Interviewer: How does an antibody grip a surface where lysines and glutamates crowd around small uncharged patches of helix? That is the problem at this site on a HEAT repeat domain-containing protein from the Microgenomates group.

The target is: MTGEVVESSQLIQALLEAAKKEQWETVDEKLIPQLGEVNSDTAAKELLGYVSDENPNIRDVVATSFAHLRGLNPEIESGVIEAMFKMAKKDKERYPAGRAAAYLLSLEKRPGLEDRVSHALEEFKRKAIQCNWTDDLKGAIPALESILS

The starting antibody Fv is: VH: DVQLQESGPSLVKPSQTLSLTCSVTGDSSNVDDLSWIRKFPGNRLEYMGYVDYFGDTYYNPSLKSRISITRDTSKNQYYLDLNSVTTEDTATYYCANENLQYWGQGTLVTVSA VL: DIVLTQSPATLSVTPGNSVSLSCRASQSIYFNLHWYQQKSHESPRLLIKFAFISESGIPSRFSGSGSGTDFTLSINSVETEDFGMYFCQQSLDDFYTFGGGTKLEIK

Backbone model:
């Protein structure tokens, strides 16, 4: 079954609501997989409005969602990348910062970004060690294991 | 909800250090980075710098040799010191959170002999 | 430094008409551009974040557009309470910069 085309704003709002209620199984198993079926540009633009939300669960799901969007318009993708650099550097909570760092790690071979990503991940690693985040992050975000050894 | 309030002297003499305090009350979880901004008599805004949640500071290069921004996390207070002031430092000084969503009311500091 | 140039410096308008305010960045800042309103004797108020996203509680007559180097704040059907200063601000760098402001005044 090809399924109904999912309205991006309805999906994004459902993700935000589920994150607020800490319904992580719903987020991970039901809602995140639907991101492949929405207009990625529209979804990314809406999600950008929440990158600085006061609720760390919201920031976590926003960064996670960016990692599942495909085919972004280059200008929008550049905006997302800049937001992820900022989140990895400045977020006080381990999971949003870790999600952003994992996003950046996926870009480490991107032409033009190699040095900048490398510096950001070194700073993130230093912060994670300083804040005692490393064990939690390796468990929750396996992609980070390679940089938090 | 969060509230930010600036306090300190309203008059400072040239060559002295301008020292201001920003007190954060209410839901302080919305204030992790603290910024200082000033507005000159001609309506020009200047971002002065910030201190982040981890204690790292970032200063406007034009002020770097004179500015110090610090914090006391136990008091939810943030401090601005601006050394060697001149009359050109006369401005209204604001503190604000990291995304400049919440601002204090501002405090006018006049630098005059 | 990323320089933001606002134009016009002053914009006179009759209430009920629509206006557009311009902010130009000296280099691409992607969507990292925010708009503020400041009325006399008040602190700045965030209107638009990330070029086009309205802050909670902002009237729908305010909207933002643009990306890269050219940004616009639009006010549809200006109301008397809208008069004051408008500033753009970039958040791409670790320290932010502001535009010089546009004064919106009654014609």

Designer: It has to suit both the charges and the nonpolar surface between them. Every structure and binding outcome here is computed from modelled complexes, not measured. Numbering is sequential along each chain; binder residues are marked heavy or light, and all others are the target's.

Interviewer: Could tyrosine in place of light Lys49 give the binder a tighter hold?

Designer: No, the predicted hold is far looser. This framework lysine only grazes the target's Gly49, and the variant has no reliable bound arrangement. A ring may be too bulky there, though the contacts don't establish that. The starting design remains the template, meaning the best design so far.

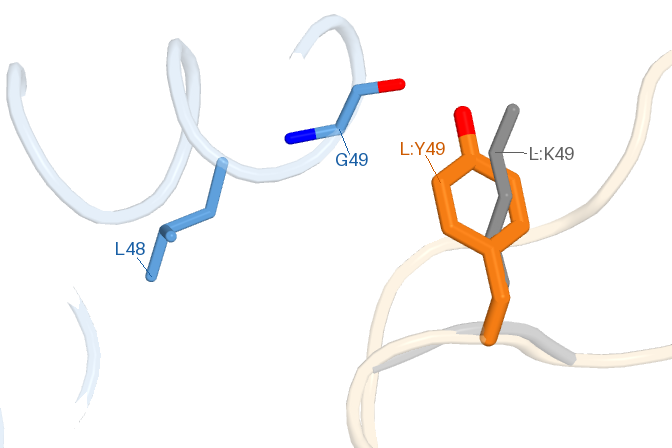
Tyrosine in place of light Lys49 is overlaid on the earlier pose near target Leu48 and Gly49, with the old side chain gray, the new one orange and the target blue. Each close-up shows one of several predicted models, with close polar atoms joined by dashes; the text goes by what most predictions agree on, which may be fewer bonds.

Interviewer: Is the variant with glutamate in place of heavy Tyr58 and lysine in place of light Phe31 worse than the template?

Designer: Yes, it is predicted to be far worse, so both edits are dropped. In the template, heavy Tyr58 rests against Lys89, and light Phe31 against Glu75 and Ile76. The new charges look complementary, yet the variant cannot be placed with confidence. Lost aromatic packing is a plausible cause, at either position or both.

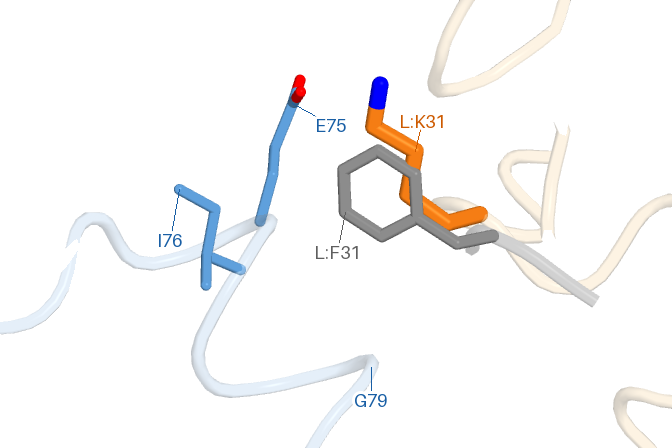
Lysine in place of light Phe31 is shown with target Glu75, Ile76 and Gly79.

Interviewer: Up, down or flat: how does glutamine in place of light Phe52 affect binding?

Designer: Up, in the prediction, and this becomes the template. The CDR-L2 ring lies against Lys45, whereas glutamine only brushes it. Elsewhere, light Lys49 settles against Gly49, and heavy Phe54 loses contact with Asp91. A flexible polar side chain may suit this charged spot better than a ring.

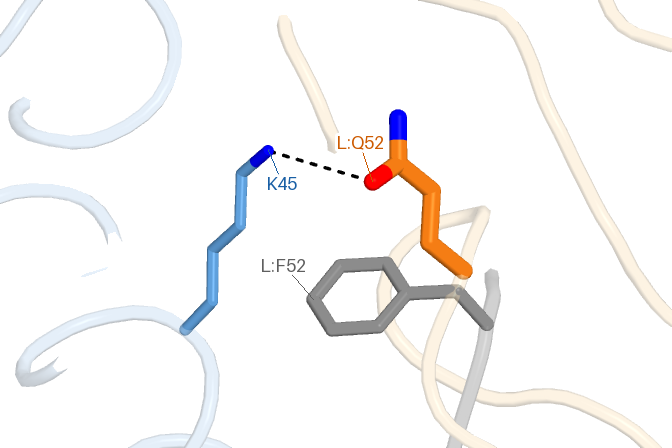
Glutamine in place of light Phe52 is shown with target Lys45.

Interviewer: Tell me whether lysine in place of light Tyr30, with tyrosine in place of light Phe31, affects binding.

Designer: It seems to: predicted binding weakens sharply, and the template stands. These CDR-L1 rings cover a target helix, light Tyr30 at Glu75 and Ser78, and light Phe31 at Glu75 and Ile76. Losing one ring or adding a hydroxyl to the other could spoil that fit, but there is no dependable modelled complex to explain it.

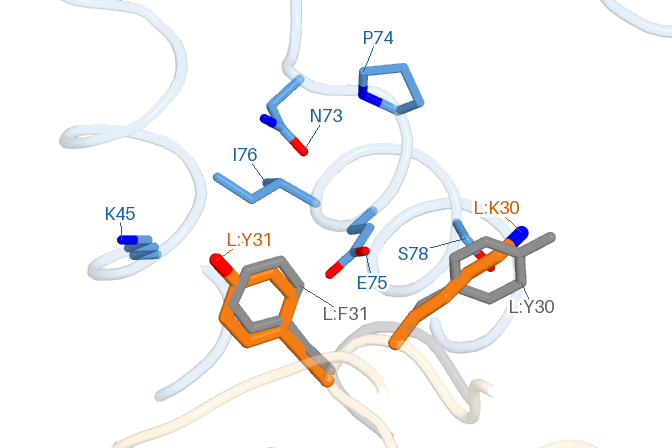
Lysine in place of light Tyr30 and tyrosine in place of light Phe31 appear with target Lys45, Glu75, Ile76 and Ser78.

Interviewer: Could histidine in place of heavy Phe54 tighten the hold?

Designer: No, the computed hold is much looser, so phenylalanine stays. It sits in CDR-H2 against Lys127 and Cys131, while the variant's position on the target is uncertain. Histidine is smaller and more polar, which suggests that this patch needs a hydrophobic ring.

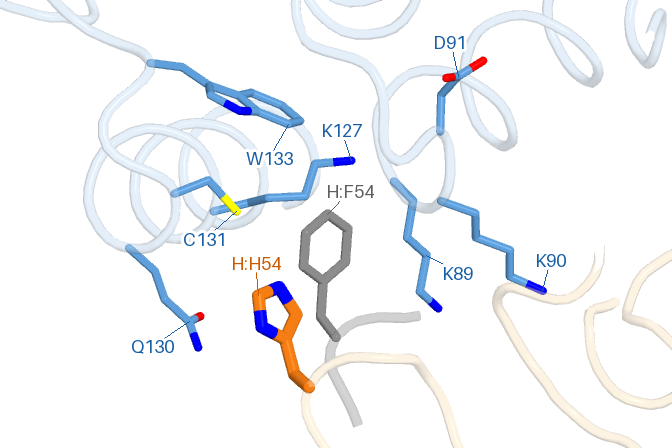
Histidine in place of heavy Phe54 appears among target residues including Lys127, Cys131 and Trp133.

Interviewer: Is the variant with aspartate in place of light Ser91 worse at binding?

Designer: No, it's predicted to be better, and the edit is kept. The CDR-L3 serine hardly reaches Lys86; aspartate makes a salt bridge and a backbone hydrogen bond with it. Light Tyr30 also gains contact with Gly79, and light Tyr96 a hydrogen bond to Lys90. Pairing a lysine without sacrificing a ring probably explains the gain.

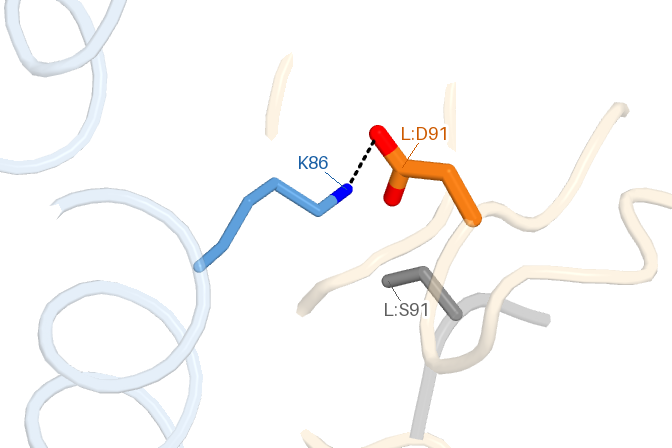
Aspartate in place of light Ser91 is shown with target Lys86.

Interviewer: Up, down or flat for lysine in place of heavy Tyr58 plus phenylalanine in place of light Ile53?

Designer: Far down, by prediction, so neither is kept. The new light-chain ring retains isoleucine's contacts with Glu46 and Gly49 and adds Lys45. But heavy Tyr58's packing against Lys89 disappears, and its replacement finds no lasting partner. Heavy Tyr50 also lets go of Lys90, and heavy Tyr53 of Lys92. Repulsion from this lysine cluster is plausible, though the trial doesn't separate the edits.

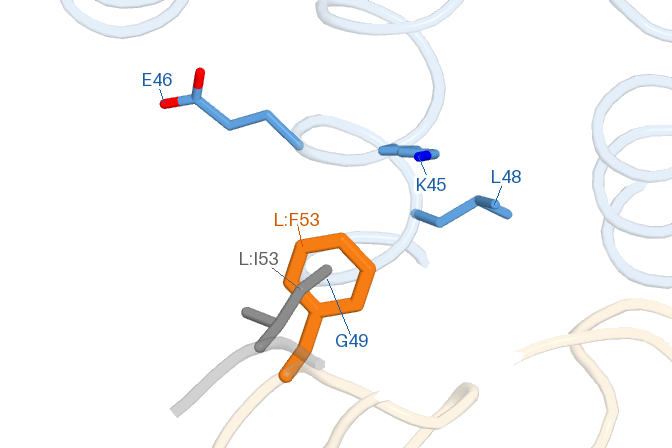
Phenylalanine in place of light Ile53 appears with target Lys45, Glu46, Leu48 and Gly49.

Interviewer: Does phenylalanine in place of heavy Tyr50, with asparagine in place of light Asp94, affect binding?

Designer: It seems to: modelled binding weakens, and the template is unchanged. Phenylalanine still leans on Lys90 but lacks the hydroxyl for tyrosine's hydrogen bond. Asparagine trades salt bridges with Lys89 and Lys90 for glancing contact. Both edits roughly preserve shape, so the lost polar interactions are the likely cost.

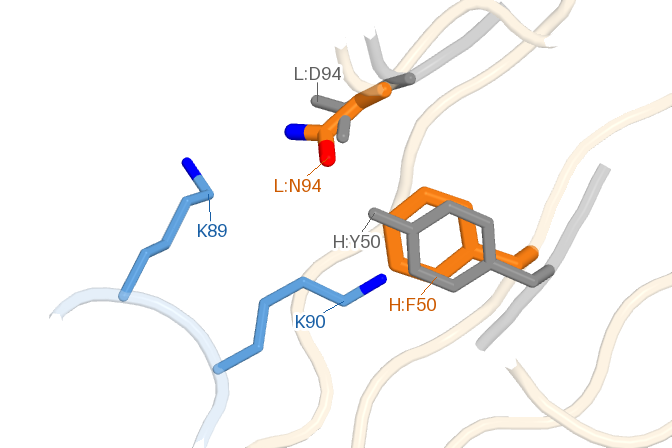
Phenylalanine in place of heavy Tyr50 and asparagine in place of light Asp94 appear with target Lys89 and Lys90.

Interviewer: Could leucine in place of heavy Asp32 give a tighter hold?

Designer: No, a looser hold is expected, and the edit is dropped. Both side chains lie against Lys92, on a target loop, but only aspartate forms a salt bridge. Leucine offers the lysine's charged tip no polar partner, which may be the penalty.

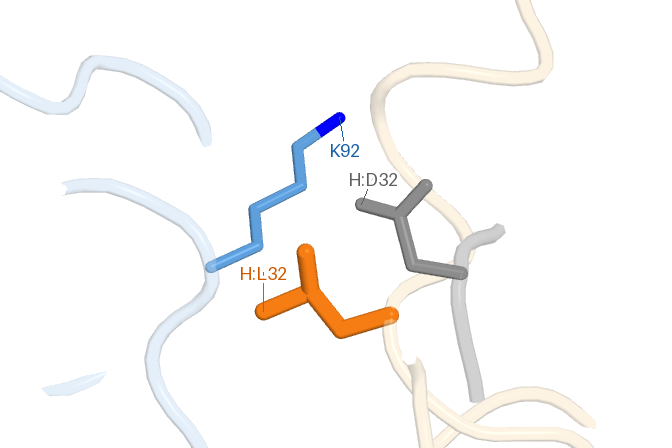
Leucine in place of heavy Asp32 is shown with target Lys92.

Interviewer: Is the variant with isoleucine in place of heavy Ser29 and asparagine in place of heavy Asp32 worse than the template?

Designer: No, it's computed to be better, and both CDR-H1 edits carry forward. The contacts don't explain why. Isoleucine loses serine's backbone hydrogen bond to Lys92 and only skims it, asparagine stays against Lys92 without the salt bridge, and heavy Glu98 loses its bridge to Lys90. Given the leucine result, polarity may matter more than charge at heavy position 32, but neither edit can be credited alone.

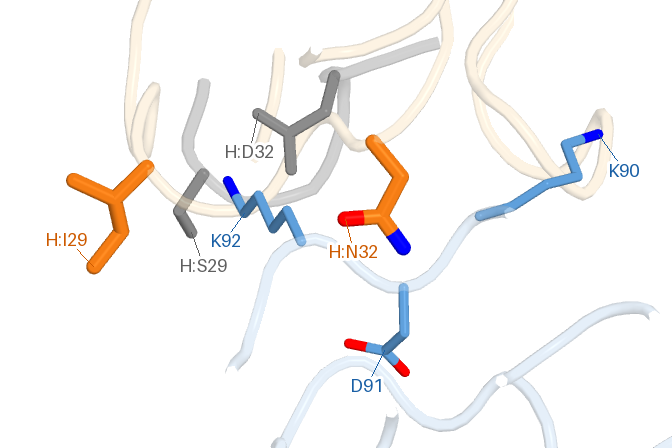
Isoleucine in place of heavy Ser29 and asparagine in place of heavy Asp32 appear with target Lys90, Asp91 and Lys92.

Interviewer: Up, down or flat for arginine in place of heavy Tyr50 and serine in place of light Tyr30?

Designer: Down, the prediction says, so both tyrosines stay. Arginine replaces a ring against Lys90 with a like charge, and light Tyr96 loses its hydrogen bond to that lysine. Serine hydrogen-bonds to the backbone of Gly79 but gives up packing across Ser78, Gly79 and Glu82. Either change could be responsible.

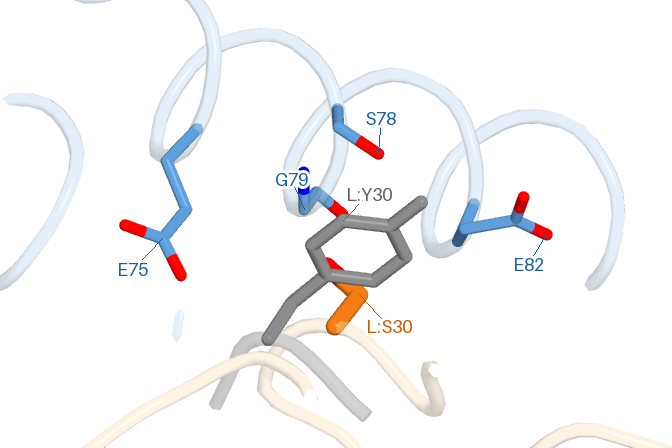
Serine in place of light Tyr30 appears with target Glu75, Ser78, Gly79 and Glu82.

Interviewer: Tell me whether threonine in place of heavy Asn30 affects binding.

Designer: It doesn't appear to: predicted binding is similar, and the template keeps asparagine. A faint contact with Lys92 becomes a backbone hydrogen bond, which may do little more than replace a bond to water.

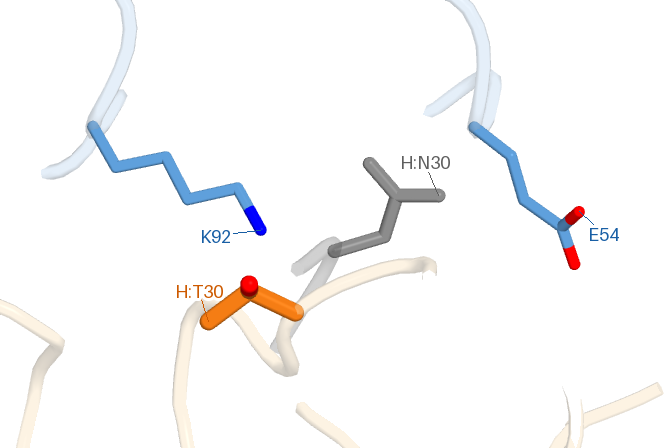
Threonine in place of heavy Asn30 is shown with target Glu54 and Lys92.

Interviewer: Could lysine in place of heavy Gln101 tighten the hold?

Designer: Yes, the modelled hold is tighter, and lysine joins the template. The CDR-H3 glutamine has no consistent target contact, while lysine just reaches Glu54. Opposite charges attract without close packing, which may account for the gain.

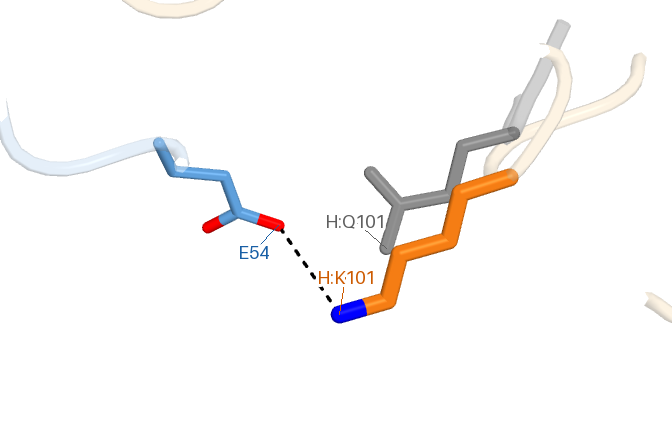
Lysine in place of heavy Gln101 is shown with target Glu54.

Interviewer: Is the variant with serine in place of light Ile53 worse at binding?

Designer: No, it's predicted to be better, and serine is kept. Isoleucine presses against Gly49, whereas serine sits lightly beside Lys45, Glu46 and Gly49. A small polar residue may let CDR-L2 fit this helix more easily. That agrees with the poor result for phenylalanine here, although it comes paired with another edit.

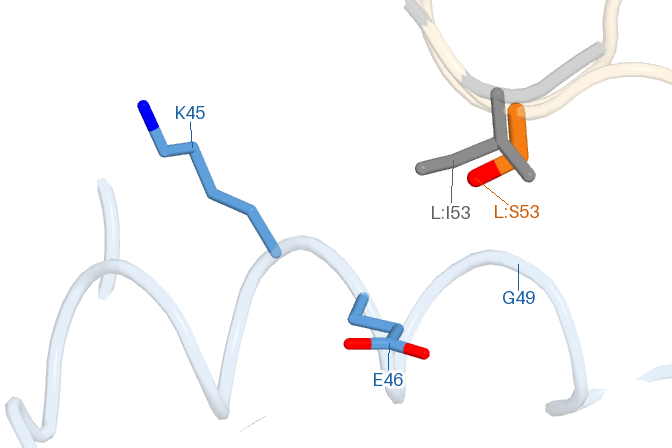
Serine in place of light Ile53 appears with target Lys45, Glu46 and Gly49.

Interviewer: Which design is best overall?

Designer: The one carrying heavy Ile29, Asn32 and Lys101 with light Gln52, Ser53 and Asp91. It is predicted to bind far better than the start, with a confidently modelled interface in which heavy Lys101 forms a salt bridge to Glu54.

Its sequence is: VH: DVQLQESGPSLVKPSQTLSLTCSVTGDSINVNDLSWIRKFPGNRLEYMGYVDYFGDTYYNPSLKSRISITRDTSKNQYYLDLNSVTTEDTATYYCANENLKYWGQGTLVTVSA VL: DIVLTQSPATLSVTPGNSVSLSCRASQSIYFNLHWYQQKSHESPRLLIKFAQSSESGIPSRFSGSGSGTDFTLSINSVETEDFGMYFCQQDLDDFYTFGGGTKLEIK

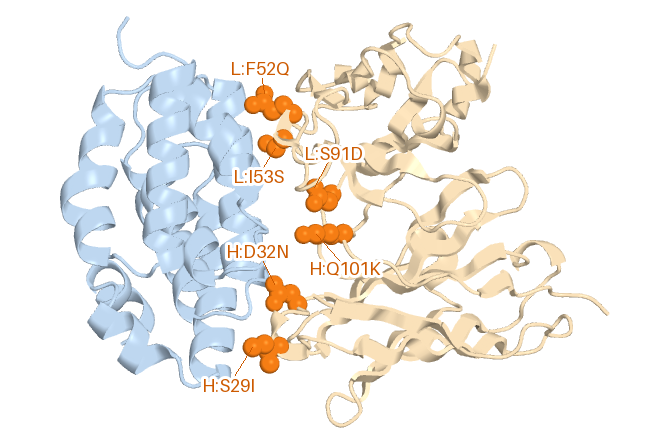
The whole final complex shows the target in pale blue, the binder in pale orange and side chains that differ from the start as orange spheres.

Interviewer: So what does this target want from a binder?

Designer: The predictions favor aromatic packing surrounded by matched charges. Light Tyr30 and light Phe31 cover the helix from Glu75 to Glu82, heavy Phe54 meets Lys127 and Cys131, and heavy Tyr58 and heavy Tyr50 lie along Lys89 and Lys90. Among those rings, only heavy Phe54 is tested alone.

They also favor acids at light positions 91 and 94, facing Lys86 and Lys89, and a positive charge at heavy 101, facing Glu54. Neutral polar side chains suit light 52 and 53, and asparagine suits heavy 32, at least alongside heavy Ile29. They argue against tyrosine at light 49, leucine at heavy 32, trading the central rings for charges, and placing positive residues beside the target's lysine cluster.